Nanobody changes at the surface of a CopC domain

The target is a CopC domain-containing protein from Pseudomonadota: MTIIARTIVAAAAIGLGLSSTAFAHAHLKTTVPAAESTVSTSPAELDLGFSEGLDVAFSRAALKGADGKLVETGKAALKAGDGRTLVVPLMAPLQPGYYTVDWQALSTDGHKTTGSYGFTFKP

The starting binder is a nanobody (VHH): QVQLVESGGGLVQPGGSLRLSCAASRSIPKDTIMGWYRQAPGKERESVASHRYGFFDWYADSVKGRFTISRDNAKNTVYLQMNSLKPEDTAVYYCTTLRPDETTLSWGQGTQVTVSS

A model of the two together, with the target as the first chain:
Amino acid sequence: MTIIARTIVAAAAIGLGLSSTAFAHAHLKTTVPAAESTVSTSPAELDLGFSEGLDVAFSRAALKGADGKLVETGKAALKAGDGRTLVVPLMAPLQPGYYTVDWQALSTDGHKTTGSYGFTFKP
Amino acid sequence: QVQLVESGGGLVQPGGSLRLSCAASRSIPKDTIMGWYRQAPGKERESVASHRYGFFDWYADSVKGRFTISRDNAKNTVYLQMNSLKPEDTAVYYCTTLRPDETTLSWGQGTQVTVSS
Repeated sequence: MTIIARTIVAAAAIGLGLSSTAFAHAHLKTTVPAAESTVSTSPAELDLGFSEGLDVAFSRAALKGADGKLVETGKAALKAGDGRTLVVPLMAPLQPGYYTVDWQALSTDGHKTTGSYGFTFKP
Repeated sequence: QVQLVESGGGLVQPGGSLRLSCAASRSIPKDTIMGWYRQAPGKERESVASHRYGFFDWYADSVKGRFTISRDNAKNTVYLQMNSLKPEDTAVYYCTTLRPDETTLSWGQGTQVTVSS
């Protein structure tokens, strides 16, 4: 078990005395492939695990190759029995290279967050 | 705040079709996510379909192949074409949008769809 502390820096608002406790935002906690990793097997899907339950109709992940072009993916879904994990199937094996995943998550309490991470496929 | 007004609901027999419309009170940016939810009596609200420019449309498995979401930017309107309606599609249908600069959904007031013989 590894603690990956650098995927999202959600800075708590400090110092103004106003309460900014309002937002239960979905924060990206885990990914498969792991963010900023190199994998030797082409993944069959992207798994994005969040801190909060998601509304799948407004949550997405887009996969881009190093040239910035979208890689076609299947329909995003929530993992069975786990409303916090967004699953995006890949429709074909990837070519070796660097990939960027741009994501948007809408938590079930109606708050949107966005972010990005990368991984490398090198067989 | 954008106001969303649904229309096109009603009573229809099983196998019939309805087209829901959702008119927005203001221009909707091209990259707004637009969606439809429904809530049947005694059930939790569920997402039905969503549309986002540049991405594939999303559909719940229960409606895939029967429902089609679409958007007319010139009219600030999103549609839900519902074909092959079943009694289990009976619900209040809500239009929703999420603009690029917003962090919460905008909701319409809903329109009733009743599928009954």

The site combines target loops, including D55 to F58 and the stretch around K75, with strands carrying R60, A62, Q104, L106 and K112. The binder begins with CDR2 against A57, R60 and K75, CDR3 alongside K112, and several side chains around F58. Residues are numbered sequentially along each chain, without an antibody numbering scheme, and every change is made in the binder. All structures and binding outcomes here are computed predictions, not experimental observations.

1. What effect does T96K have on complex formation with the target? Complex formation is predicted to be disfavoured. The binder's T96, in CDR3, only grazes the target's F58, and with lysine there the model finds no reliable binding arrangement. So faint a contact hardly explains the result, though a long, charged side chain may sit poorly beside the aromatic ring.

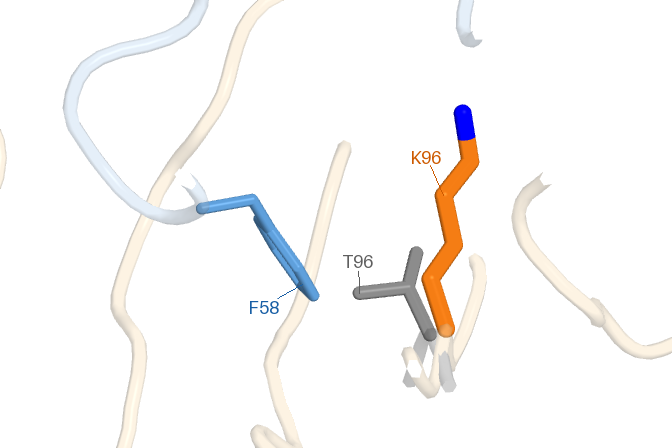
Close-up of T96K near target F58, with the old side chain gray, the new one orange and target residues blue. These views use one predicted model apiece and draw its polar contacts as dashes; the discussion ignores those that don't recur across predictions.

2. Is the S50R mutant an upgrade or a downgrade from the best design so far? It is a predicted downgrade. The binder's S50, in CDR2, rests against the target's A57 and hydrogen-bonds to both the A57 backbone and R60. The mutant cannot be placed with confidence. Arginine is probably too large for this spot, and it would bring a positive charge close to that of R60.

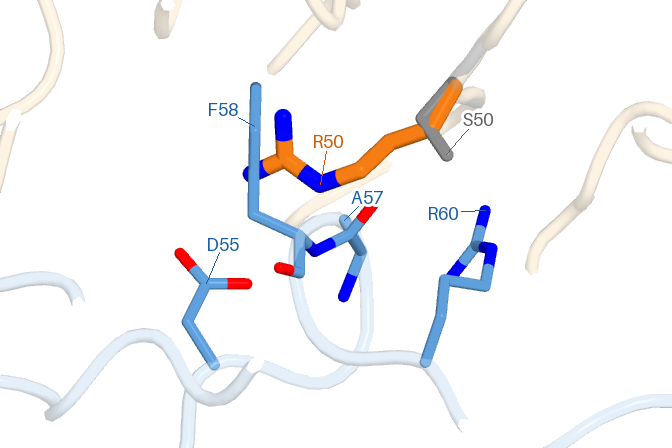
S50R laid onto the earlier design's pose, with target D55, A57, F58 and R60.

3. Does E102W improve binding to the target? No, it is predicted to make binding worse. The binder's E102, in CDR3, hydrogen-bonds through its backbone to the target's K112, while the tryptophan mutant has no dependable docking position. A backbone bond could in principle survive the swap, so the cause is unclear. The bulky ring may disturb the loop, or the negative charge may be useful near the lysine.

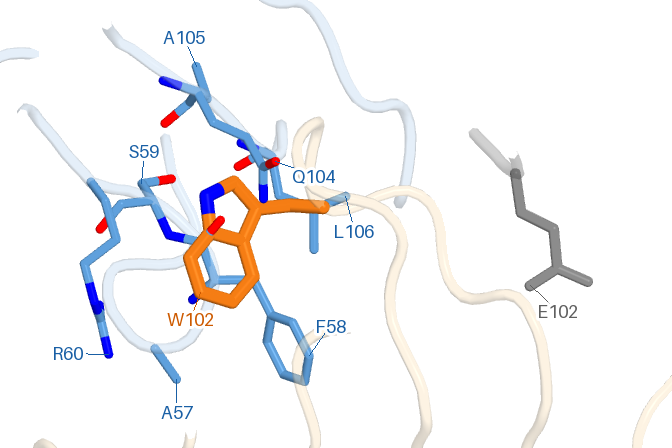
E102W laid onto the earlier design's pose, with target A57 to R60 and Q104 to L106.

4. Does F56L strengthen, weaken or preserve binding? It roughly preserves it, by the model's estimate. The binder's F56, in CDR2, lies against the target's E72, whereas leucine makes no lasting contact, and the neighbouring binder residue F55 also loses its contact with target A62. Those contacts apparently contribute little at this stage. The starting design remains the best design so far.

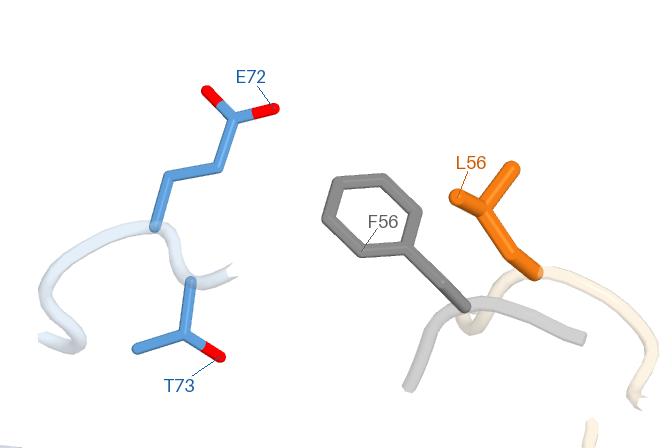
F56L beside target E72 and T73.

5. How does L98Q affect complex formation? The complex is predicted to be less favoured. The binder's L98, in CDR3, nestles against the target's F58 and K112, and with glutamine the binding arrangement becomes uncertain. Leucine suits both an aromatic ring and the hydrocarbon stem of a lysine, and a polar amide is probably a poor substitute between them.

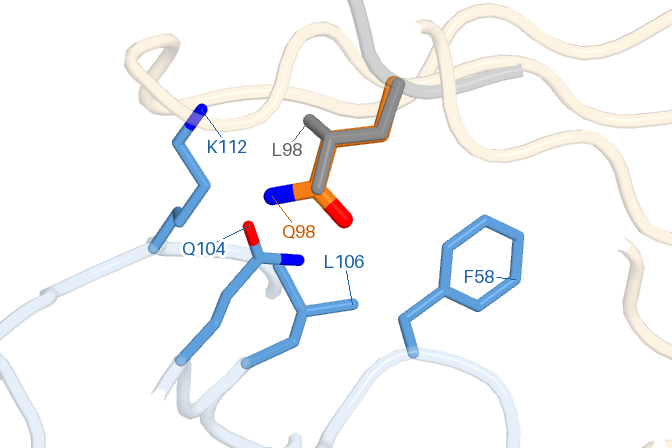
L98Q laid onto the earlier design's pose, with target F58, Q104, L106 and K112.

6. Should L105I count as a step up or a step down from the best design so far? It is a step down in the predictions. The binder's L105, in CDR3, forms a hydrophobic cluster with the target's F58 and L106. Isoleucine is just as large and as nonpolar, yet the model cannot settle on a complex. It branches closer to the backbone, which suggests that side-chain shape matters here.

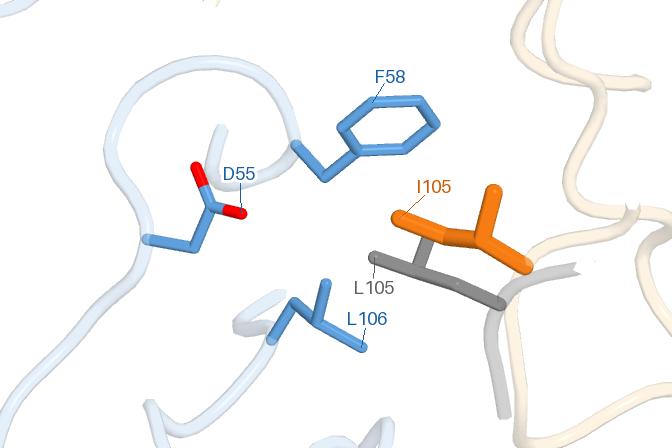
L105I with target D55, F58 and L106.

7. Does F56H make the binder hold the target better? Yes, binding is predicted to improve. Where phenylalanine leaned on the target's E72, histidine hydrogen-bonds to the backbone of T73 and lies against G74 and K75. Meanwhile, target K75 loses its packing with binder W58, its hydrogen bond to the backbone of binder Y59 and its salt bridge with binder D61. A ring that can hydrogen-bond, as neither phenylalanine nor leucine can, seems to suit this loop enough to outweigh those losses. F56H is carried forward in the new best design so far.

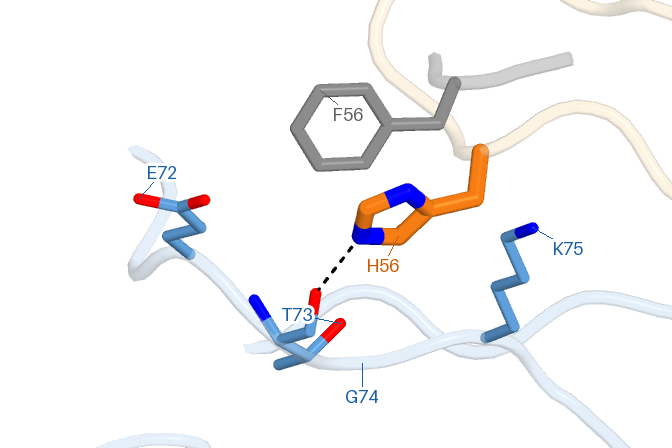
F56H with target E72, T73, G74 and K75.

8. By the model's estimate, does L105P strengthen, weaken or preserve binding? It weakens it greatly compared with the F56H design. The binder's L105 still touches the target's F58 and L106 in that design, but the proline mutant has no trustworthy placement. Proline has less reach and constrains the backbone. Together with the isoleucine result, this points to a need for leucine's particular shape.

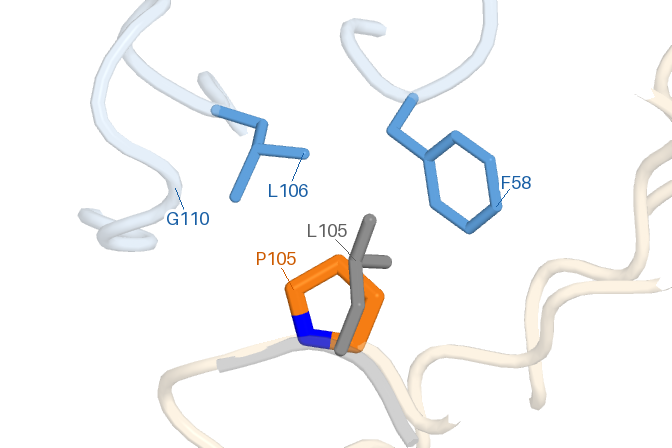
L105P with target F58, L106 and G110.

9. What does S50Q do to complex formation? Complex formation is predicted to be strongly disfavoured. In the best design so far, binder S50 sits against target A57 and hydrogen-bonds to its backbone, although the bond to R60 is absent. Glutamine leaves the complex poorly defined. It can form hydrogen bonds and has no charge, so excess size is the likelier problem that it shares with arginine.

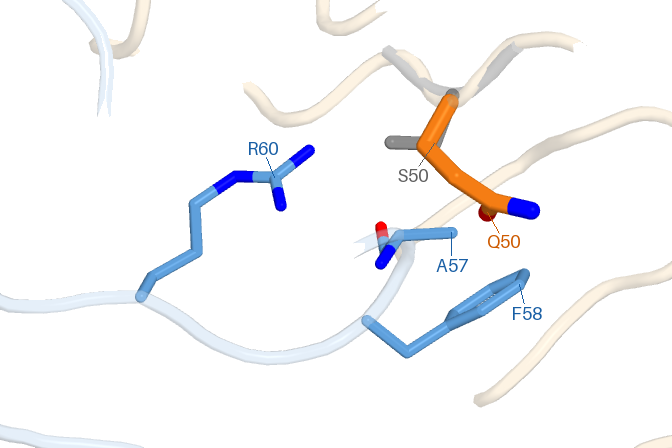
S50Q laid onto the earlier design's pose, with target A57, F58 and R60.

10. Is L98V an upgrade or a downgrade? It is predicted to be a large downgrade. Valine keeps the hydrophobic character of binder L98, but no convincing complex emerges. Being shorter, it probably cannot reach both F58 and K112 on the target as leucine does. A nonpolar side chain alone is apparently not enough.

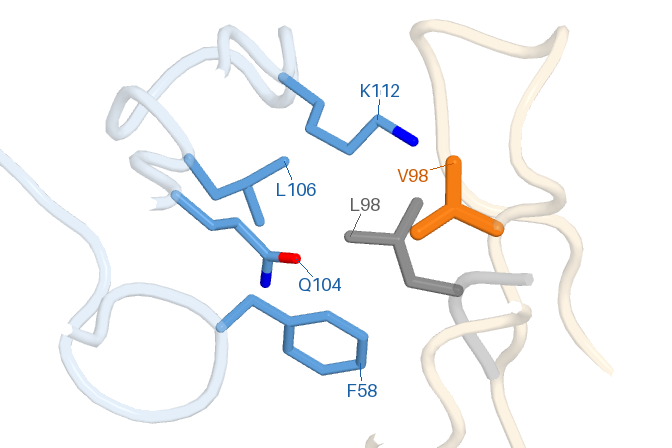
L98V with target F58, Q104, L106 and K112.

11. Does W58D improve binding? No, predicted binding is far worse. The binder's W58, in CDR2, covers the target's V56 and A57, and with aspartate the model loses confidence in how the two proteins meet. A small, charged side chain is unlikely to replace a broad ring over these nonpolar residues, even with the target's positive R60 and K75 nearby.

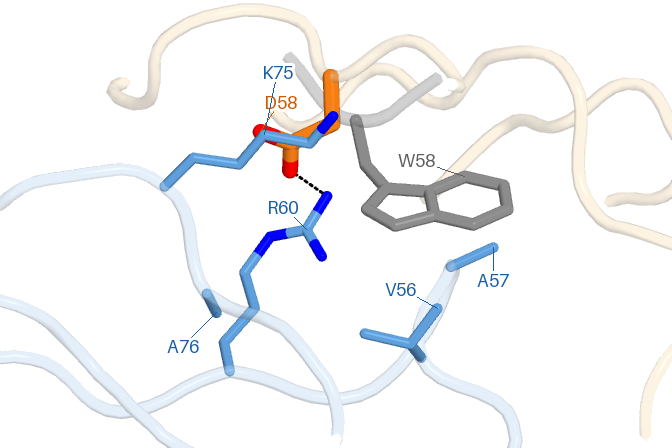
W58D with target V56, A57, R60, K75 and A76.

12. Is S50V expected to strengthen, weaken or preserve binding? It is expected to weaken it sharply. Valine lacks the hydroxyl with which binder S50 can bond to the backbone of target A57, and the mutant finds no secure position. Each replacement tried here is larger than serine, so the results suggest a tight space suited to a small hydrogen-bonding group.

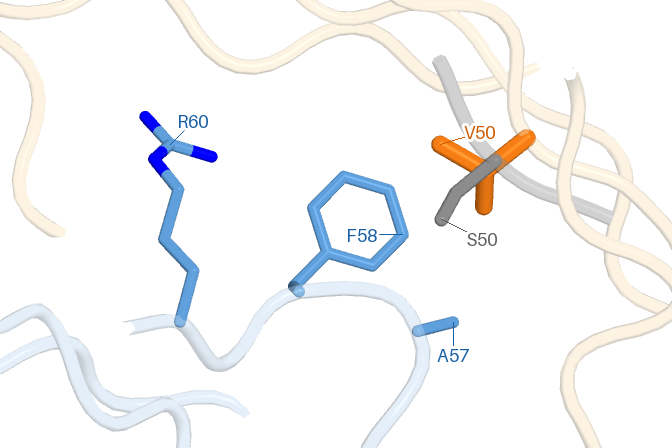
S50V with target A57, F58 and R60.

13. What is the outcome of L98W for complex formation? The complex is predicted to be much less favoured. Tryptophan offers more hydrophobic surface than binder L98, yet its mutant cannot be docked reliably. The large, rigid ring probably overfills the space by the target's F58 and K112, just as valine seems to underfill it.

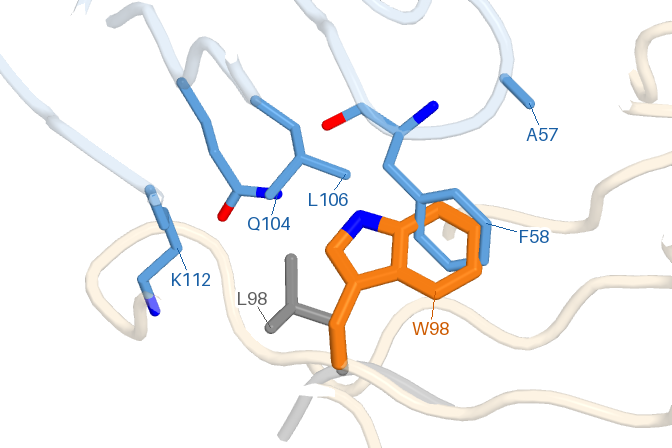
L98W laid onto the earlier design's pose, with target A57, F58, Q104, L106 and K112.

14. Does L98P rank above or below the best design so far? It ranks far below in predicted binding. Leucine's contacts with the target's F58 and K112 again give way to an uncertain arrangement. Proline is short and may also bend the binder's CDR3 where its backbone bonds to K112. With polar, smaller and larger replacements all faring worse, leucine appears to be a close fit.

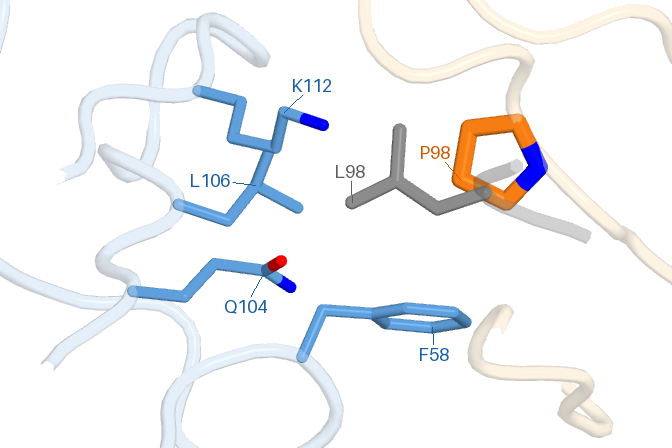
L98P with target F58, Q104, L106 and K112.

15. Does W58R give better binding? No, it is predicted to make binding much worse. Arginine replaces the binder ring that covers target V56 and A57, and the model offers no firm placement. Since opposite charges both do badly here, loss of the broad aromatic surface is a more plausible explanation than the sign of the charge.

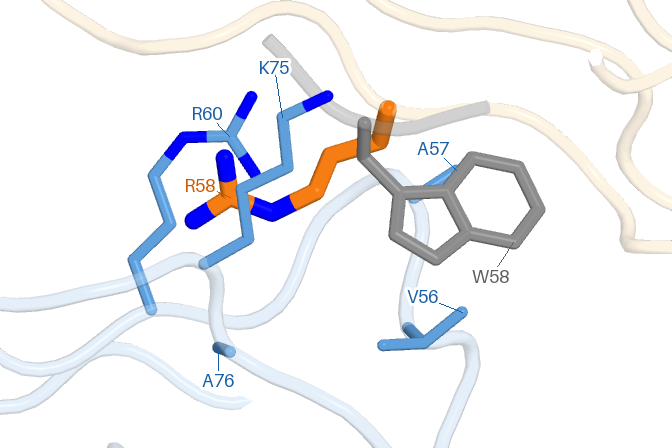
W58R with target V56, A57, R60, K75 and A76.

16. Does R52Q strengthen, weaken or preserve binding? It strengthens it greatly, by the model's estimate. The binder's R52, in CDR2, began with a hydrogen bond to target Q104 and packing against R60, but in the best design so far it merely brushes R60. Glutamine forms a hydrogen bond with R60. The gain plausibly comes from replacing a repelling positive charge with a neutral group that can accept a bond from arginine. R52Q is kept.

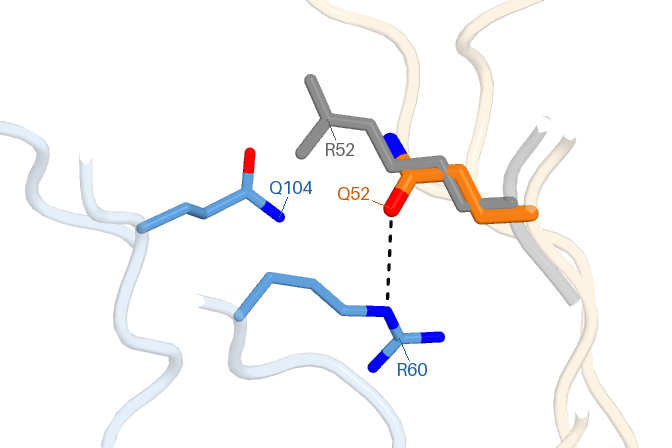
R52Q with target R60 and Q104.

The best design overall carries F56H and R52Q. It is predicted to bind far better than the starting nanobody, and its interface is modelled with confidence.

Its sequence is: QVQLVESGGGLVQPGGSLRLSCAASRSIPKDTIMGWYRQAPGKERESVASHQYGFHDWYADSVKGRFTISRDNAKNTVYLQMNSLKPEDTAVYYCTTLRPDETTLSWGQGTQVTVSS

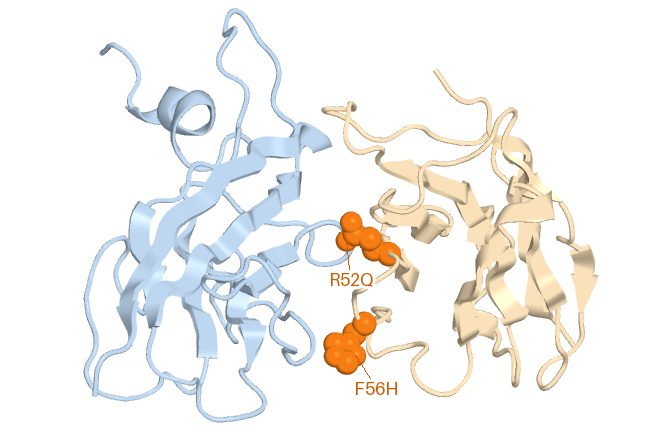
The whole final complex, with the target pale blue, the binder pale orange and the side chains changed by F56H and R52Q as orange spheres.

The predictions favour a binder that surrounds the target's F58 with well-fitted nonpolar side chains. Leucine is preferred at binder position 98, against F58 and K112, and at 105, against F58 and L106. Binder I33 and Y37 also touch F58, Y37 bonds to target D55, and the CDR3 backbone bonds to target K112 through R99, P100, E102 and T103. Of these supporting residues, only E102 is tested.

In CDR2, the model favours a small serine at 50 to bond with the target's A57 backbone and R60, and a broad tryptophan at 58 to cover target V56 and A57. Hydrogen-bonding partners account for the predicted gains: a neutral glutamine at 52 for target R60, and histidine at 56 for the backbone of target T73. The salt bridge to target K75 appears dispensable once that histidine is present.

The predictions argue against positive charge facing target R60, anything larger than serine at binder position 50, charge at 58, lysine at 96, tryptophan at 102, and even conservative swaps of the leucines at 98 and 105.